# Editing a nanobody against a DUF4286 protein

The target was a DUF4286 domain-containing protein from Xanthomonadales, possibly one domain of a longer chain.

Target sequence: MEAIYEVSLEIDLALRDEYRPWLEEHVRQMLALPGFLGAEIHELSEPPPPPGRWRYCVPYRLRDRAALDAYLSEHAARMRADGVARFGDRFSASRRILQLVARY

Starting nanobody: EVQLVESGGGLVQPGGSLRLSCAASGFTISDLIMAWFRQAPGKEREFVAESERGRKIAYGASVVGRFTMSRDDSKNTVYLQMNSLRAEDTAVYYCAAYNIYGPFSGRNYWGQGTLVTVSS

Predicted starting complex, target first:
């Protein structure tokens, strides 16, 4: 069963022009890892981001939960570190893991 | 109030060892990712190590095999044992904490840093 690794991001609005190209390249690097099937970058529309902030959501599709667990154990620390090292306290992220139970 | 306080930095000769501590207050580290980063003068911040409960500790390529991170949840503290130190390890070392699941909790937490100087 496919799994979704959903990454929600909030950044200082002043960083938007620098952050977006970095995020696009970061997503491409993630997709090169084993088990990743695809991803999308979404901008938050509703509710609107807080004043002075900007929000993205990046749902990554994984082949199955085992592939996601392998990513989390083998690669996630390094991939998280790229953003944390570069942007520090000027961004934050939160993640959810979703499992497919039905499709219509 | 959330605080991370690093300690244990200092001057050490090449080939020497040093142990850093990071004590957390205002929250419990057991459910958080704890990490060490470093920043040398004129350089970007560099990943050193990360501990997530229940997973193997991850290390940066430049320190793997020389540095060992550990955590003591009962003391709400993480450690970085640094062995075989080199001049290139000279940096301010930062402790960081972040929660990675659930709704936005706001922010990554950072300590103020502790300076490590490796010099003869």
């Amino acid at each position: 069963m496919e799994a979704i690794y959903e990454v929600s991001l909030e950044i200082d609005l002043a960083l938007r022009d620098e952050y977006r190209p970095w995020l696009e390249e970061h997503v491409r690097q993630m997709l090169a890892l084993p088990g990743f099937l695809g991803a999308e970058i979404h901008e938050l529309s509703e509710p609107p981001p807080p004043p002075g902030r900007w929000r993205y959501c990046v749902p990554y599709r994984l082949r199955d939960r085992a592939a996601l667990d392998a990513y989390l154990s083998e690669h996630a620390a390094r991939m998280r570190a790229d953003g944390v090292a570069r942007f520090g306290d000027r961004f934050s992220a939160s993640r959810r893991i979703l499992q497919l139970v039905a499709r219509y | 109030e959330v605080q991370l306080v690093e300690s244990g930095g200092g001057l050490v000769q090449p080939g020497g060892s040093l142990r850093l501590s990071c004590a957390a207050s205002g929250f419990t580290i057991s459910d958080l990712i704890m990490a060490w980063f470093r920043q040398a003068p004129g350089k970007e911040r560099e990943f050193v190590a990360e501990s997530e409960r229940g997973r193997k500790i991850a290390y940066g390529a430049s320190v793997v095999g020389r540095f060992t991170m550990s955590r003591d949840d009962s003391k709400n503290t993480v450690y970085l044992q640094m062995n075989s130190l080199r001049a290139e390890d000279t940096a301010v070392y930062y402790c960081a904490a972040y929660n990675i699941y659930g709704p936005f909790s706001g922010r990554n937490y950072w300590g103020q840093g502790t300076l490590v100087t490796v010099s003869s």

All structures and binding effects here were computed, not measured. Numbering runs sequentially along each chain rather than following an antibody scheme.

The starting design covered two surfaces. Framework residues F37, F47 and W110 lay along the target's helical stretch from A81 to G88, while CDR2 glutamates E50 and E52 paired with target R80. CDR3 ran beside the target's S92–R95 strand, making backbone hydrogen bonds and resting F104 on the sheet.

Each candidate was built on, and compared with, the best design so far: the incumbent. Edits always refer to the binder.

## 1. Y98N

Y98, in CDR3, rested on target V84. The modelled interaction held steady, so the starting design stayed. Asparagine only grazed target A93, and binder E52 switched from target R80 to R95, a rearrangement that may have offset the lost packing.

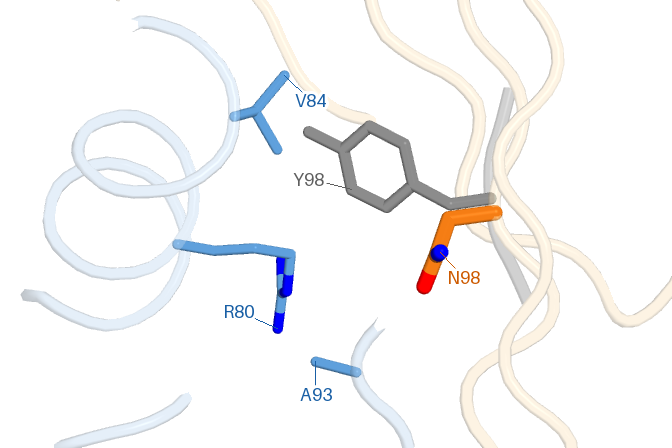
Y98N near target R80, V84 and A93, with the old side chain gray, the new one orange and target residues blue. Dashes in these pictures mark polar contacts in a single prediction; the text goes by what most predictions agree on, which may be fewer bonds.

## 2. I33Q+F104Y

I33 in CDR1 leaned on target R80, and F104 covered target S8, L9, E10, R55 and A93. The pair weakened the modelled interaction and was dropped. Q33 found no stable partner, and Y104 kept only target S8 and R55. Added polarity at either site could have spoiled the packing.

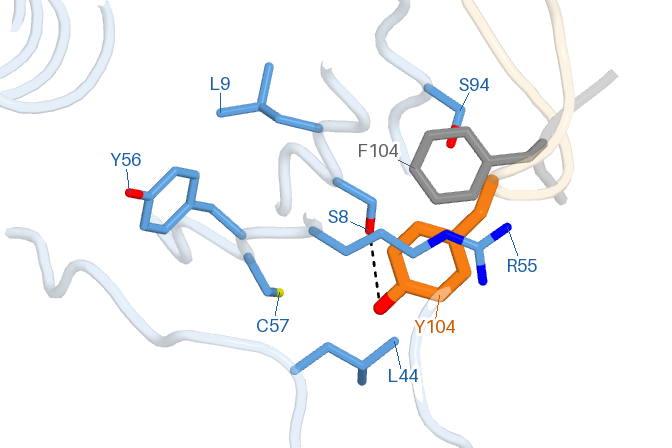
F104Y with target S8, L9, L44 and R55.

## 3. E50D+Y101L

E50 touched target A77 and formed a salt bridge with R80; CDR3's Y101 lay against target R95 and I97. The modelled interaction hardly moved, leaving the incumbent in place. Aspartate preserved both contacts, suggesting that charge mattered more than length. Leucine only brushed the strand.

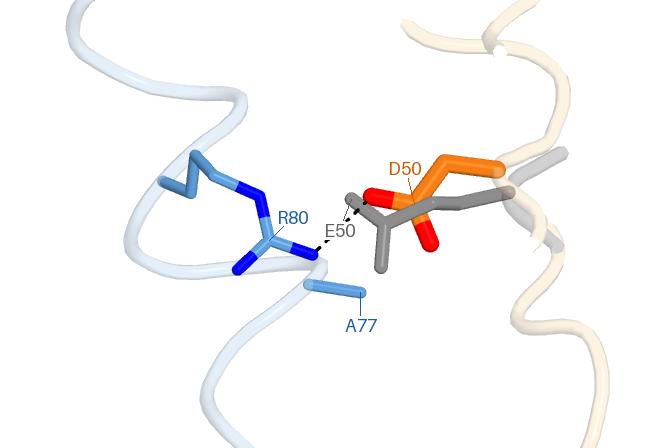
E50D with target A77 and R80.

## 4. E50Q+I100F

Besides E50, this candidate changed CDR3's I100, which packed against target R80 and R95 and bonded to R95's backbone. The modelled interaction got weaker, and neither edit was kept. Phenylalanine retained those contacts, but neutral glutamine lost the salt bridge. That was the likelier cause, although binder Y101 also left target R95.

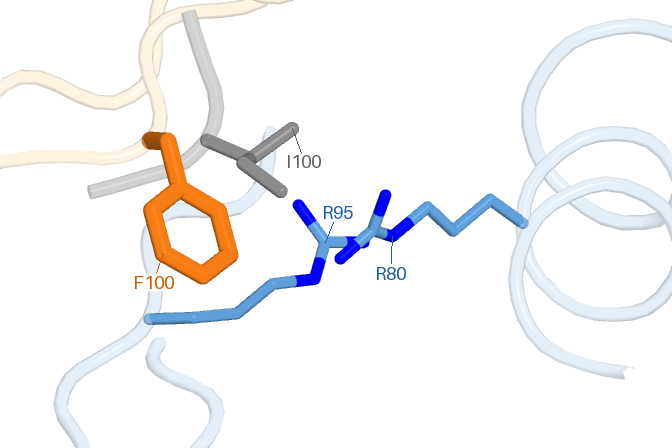
I100F with target R80 and R95.

## 5. I100P

Proline replaced the isoleucine lying against target R80 and R95. With no real change in the modelled interaction, the incumbent stayed. The packing disappeared, but the backbone bond to target R95 survived, so this position probably relied mostly on its main chain.

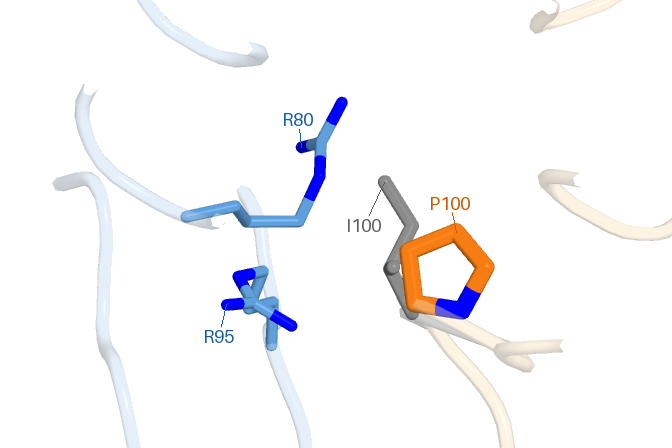
I100P with target R80 and R95.

## 6. G106Y+N108S

In CDR3, G106 hydrogen-bonded through its backbone to target S92, and N108 skimmed target V84, G88 and F91. The modelled interaction was about as strong as before, and the pair was set aside. Tyrosine added packing and a hydrogen bond at target A93, while serine remained peripheral. Binder G102 lost its backbone bond to target R95, perhaps cancelling the gain.

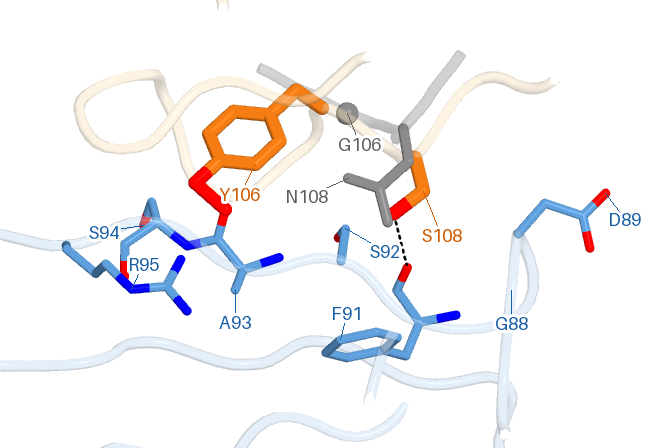
G106Y+N108S beside target G88, D89 and F91–R95.

## 7. E52D

E52 was the other acid paired with target R80. Shortening it left the modelled interaction level and the incumbent unchanged. Aspartate still made the salt bridge, which presumably explains the tolerance.

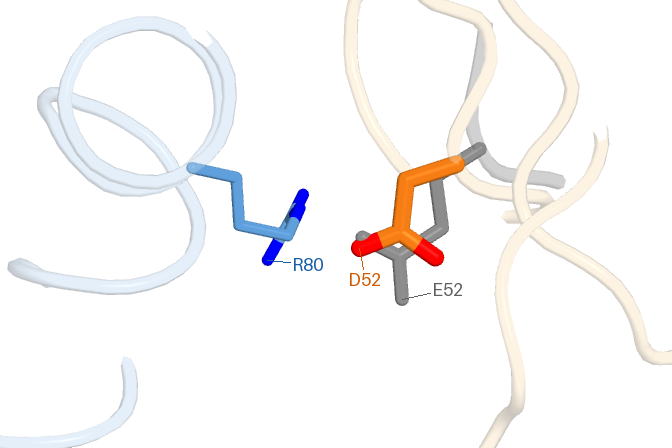
E52D with target R80.

## 8. R55Y

The binder's R55, in CDR2, lay on helical target L72. With tyrosine, the modelled interaction became far stronger, and this candidate became the incumbent.

The ring covered both target L72 and S73. A flat, uncharged side chain plausibly suited this patch better than a flexible cation. Elsewhere, binder E52 gained a salt bridge with target R95, and P103 and F104 reached target R96 and L44, respectively. Those contacts had also appeared in candidate 3 without benefit, which points to the ring itself.

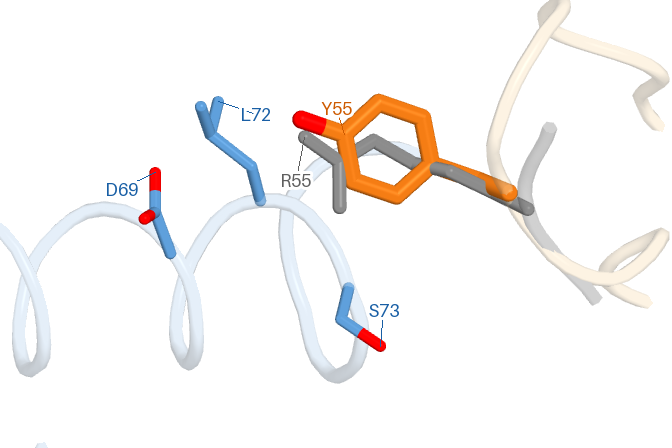
R55Y with target D69, L72 and S73.

## 9. I57T

I57, in CDR2, had no lasting target contact. The modelled interaction was essentially unaffected, and the edit was not adopted. Threonine also stayed clear of the target, as expected for a position outside the interface.

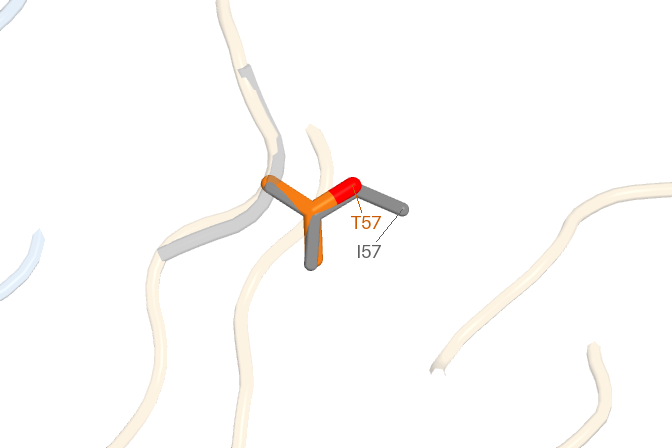
I57T, with no target residue close enough to be drawn.

## 10. L32Y+P103L

L32 in CDR1 made no steady contact, while CDR3's P103 touched target R96. Together the edits strengthened the modelled interaction, and both were carried forward. Y32 remained off the target and L103 still touched R96, so the contacts do not explain the gain. Loop shape may have changed, but neither edit was tested alone.

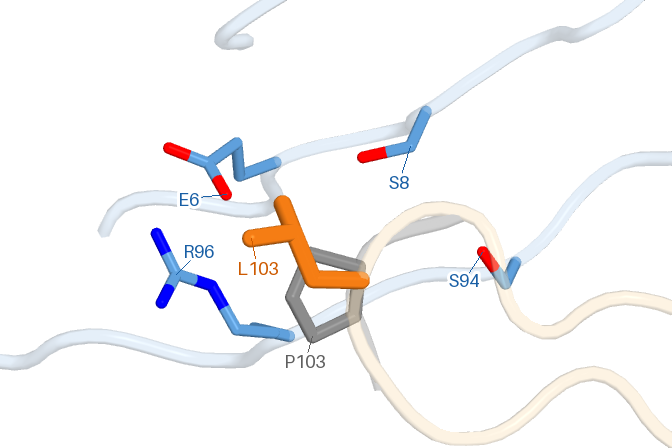
P103L with target E6, S8, S94 and R96.

## 11. G102R+F104H

G102 made backbone bonds to target S94 and R95. F104 now covered target S8, L9, L44, R55 and Y56 and bonded to S94. The modelled interaction came out much the same, so the incumbent held. Yet R102 barely met target S94, and H104 barely met target R55. The contacts leave this tolerance unexplained.

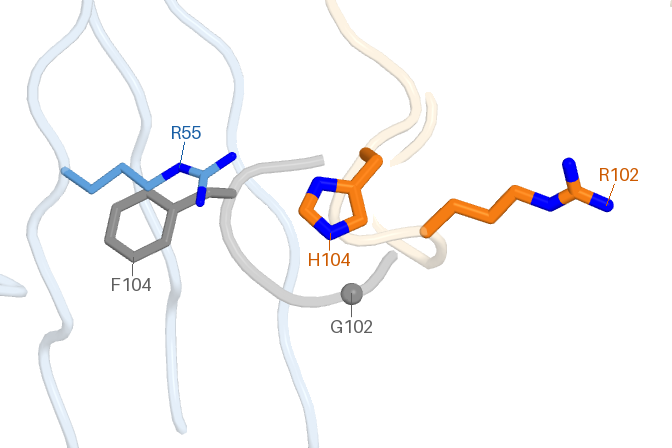
G102R+F104H near target R55, with the old binder laid onto the new pose.

## 12. Y55T+G102R

This candidate replaced the ring on target L72 and S73 along with the strand-bonding glycine. A weaker modelled interaction ruled it out. Threonine made no stable contact, and arginine again only grazed target S94. Since G102R had been tolerated in candidate 11, losing the ring was the more probable cause.

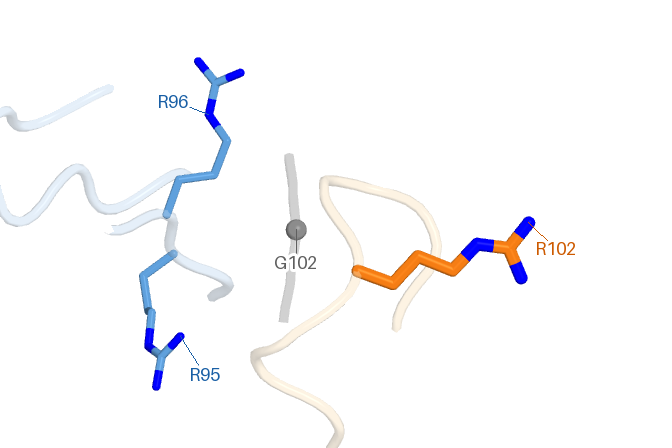
G102R with target R95 and R96.

## 13. G102K

Here the glycine bonded to target S94 and R95 was changed alone. The modelled interaction neither rose nor fell appreciably, and glycine stayed. Lysine lost both bonds, but binder I100 and F104 regained packing on target R95 and E10, respectively, possibly compensating.

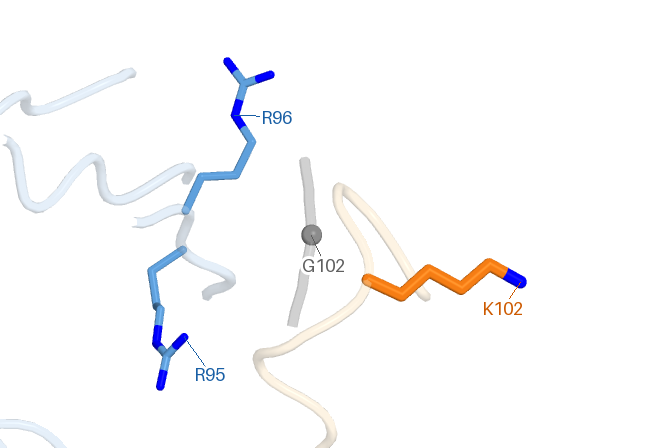
G102K with target R95 and R96.

## 14. E50R+F104W

E50 paired with target R80, and F104 sat on the sheet around target S8 and L9. The modelled interaction became far weaker, and the candidate was discarded. No reliable pose emerged, so its contacts could not be read. Arginine might have repelled target R80, or tryptophan might have been too bulky.

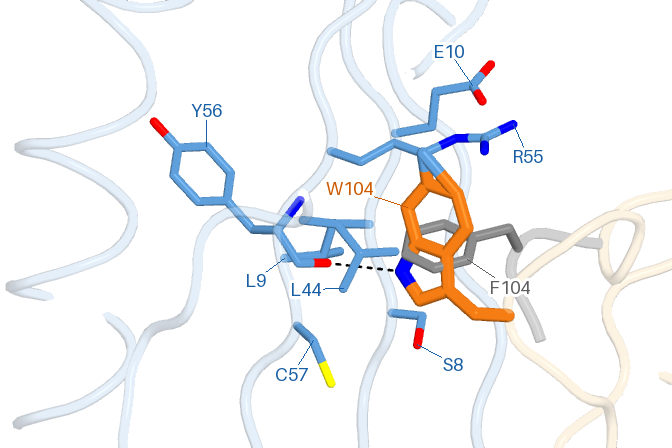
F104W with target S8, L9, E10, L44 and R55.

## 15. G106Y

The glycine bonded to target S92 became tyrosine again, now alone and on a newer incumbent. This time the modelled interaction weakened, so glycine was retained. Tyrosine kept the bond and packed on target S94, but binder F104 lost target L9 and Y56. The added bulk may have shifted the loop.

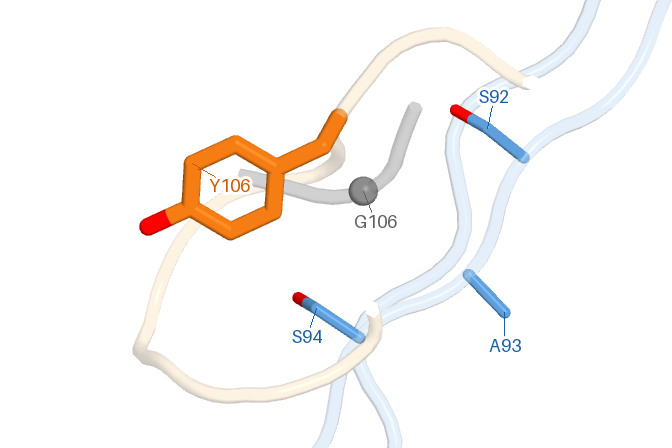
G106Y with target S92, A93 and S94.

## 16. G102P

Proline took the place of the glycine bonded to target S94 and R95. The modelled interaction lost strength, and the incumbent stood. Both bonds vanished, and binder Y101 slipped off target R95. Lysine had shed those same bonds without penalty, so proline's rigid backbone was the more plausible problem.

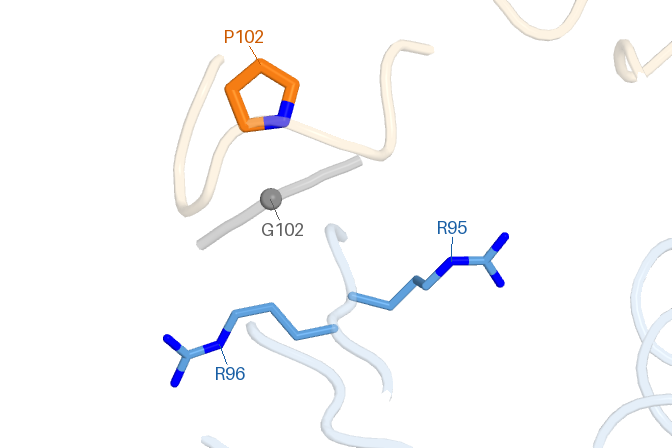
G102P with target R95 and R96.

## 17. Y55D

Y55 covered target L72 and S73. Aspartate gave a weaker modelled interaction and was not kept. Like threonine, it made no lasting contact, supporting the inference that this patch rewarded a broad ring over a short polar group.

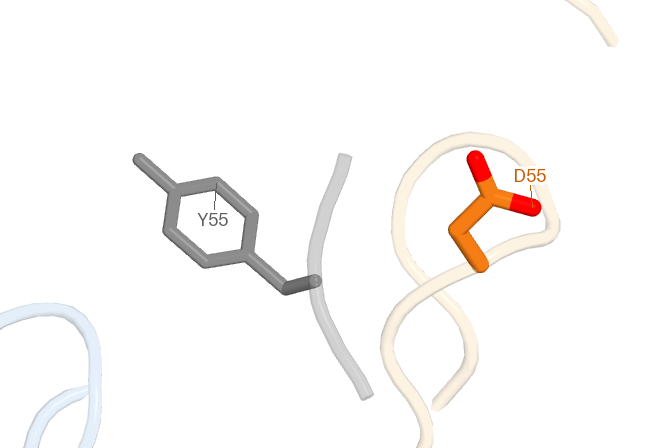
Y55D, with the old binder laid onto the new pose and no target residue close enough to be drawn.

## 18. N108P

In the incumbent, N108 hydrogen-bonded to the backbone of target G88 and F91 and touched S92. The modelled interaction got stronger, making this the new incumbent. Proline traded those bonds for packing on target V84 and G88, and neighbouring binder R107 gained salt bridges with target E10 and D12. Stiffening the loop here may have positioned that arginine, outweighing the hydrogen bonds lost along the strand.

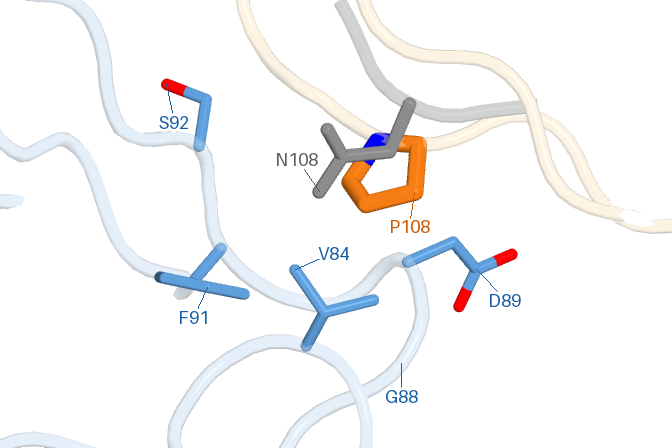
N108P with target V84, G88, D89, F91 and S92.

## The resulting design

The best design carried L32Y+R55Y+P103L+N108P. Its modelled interaction was far stronger than the starting design's, and its interface was predicted with confidence.

Final sequence: EVQLVESGGGLVQPGGSLRLSCAASGFTISDYIMAWFRQAPGKEREFVAESERGYKIAYGASVVGRFTMSRDDSKNTVYLQMNSLRAEDTAVYYCAAYNIYGLFSGRPYWGQGTLVTVSS

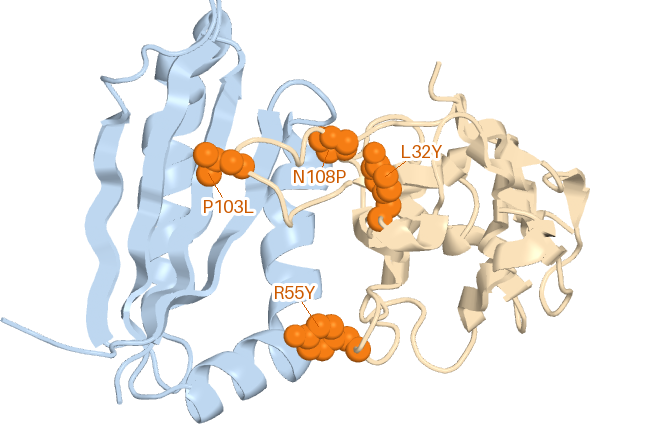
The final complex, with the target pale blue, the binder pale orange and side chains that differ from the start as orange spheres.

## What this target wants

On the helical side, the predictions favor an aromatic ring at binder position 55 against target L72 and S73, the largest gain seen. They also favor acids at binder 50 and 52 facing target R80, with either glutamate or aspartate serving. Binder F37, F47 and W110 covered the target's A81–G88 stretch, though they were never varied.

On the sheet side, the predictions favor a CDR3 that bonds to the target's S92–R95 strand, with phenylalanine at 104 a reasonable default. Proline suited binder 108, beside an arginine reaching target E10 and D12. Y32 and L103 are supported only as a pair.

The predictions argue against short polar residues at binder 55, proline at 102 and tyrosine alone at 106. Removing or reversing the charge at 50, or enlarging 104, also looks risky, although those edits were only tested alongside others.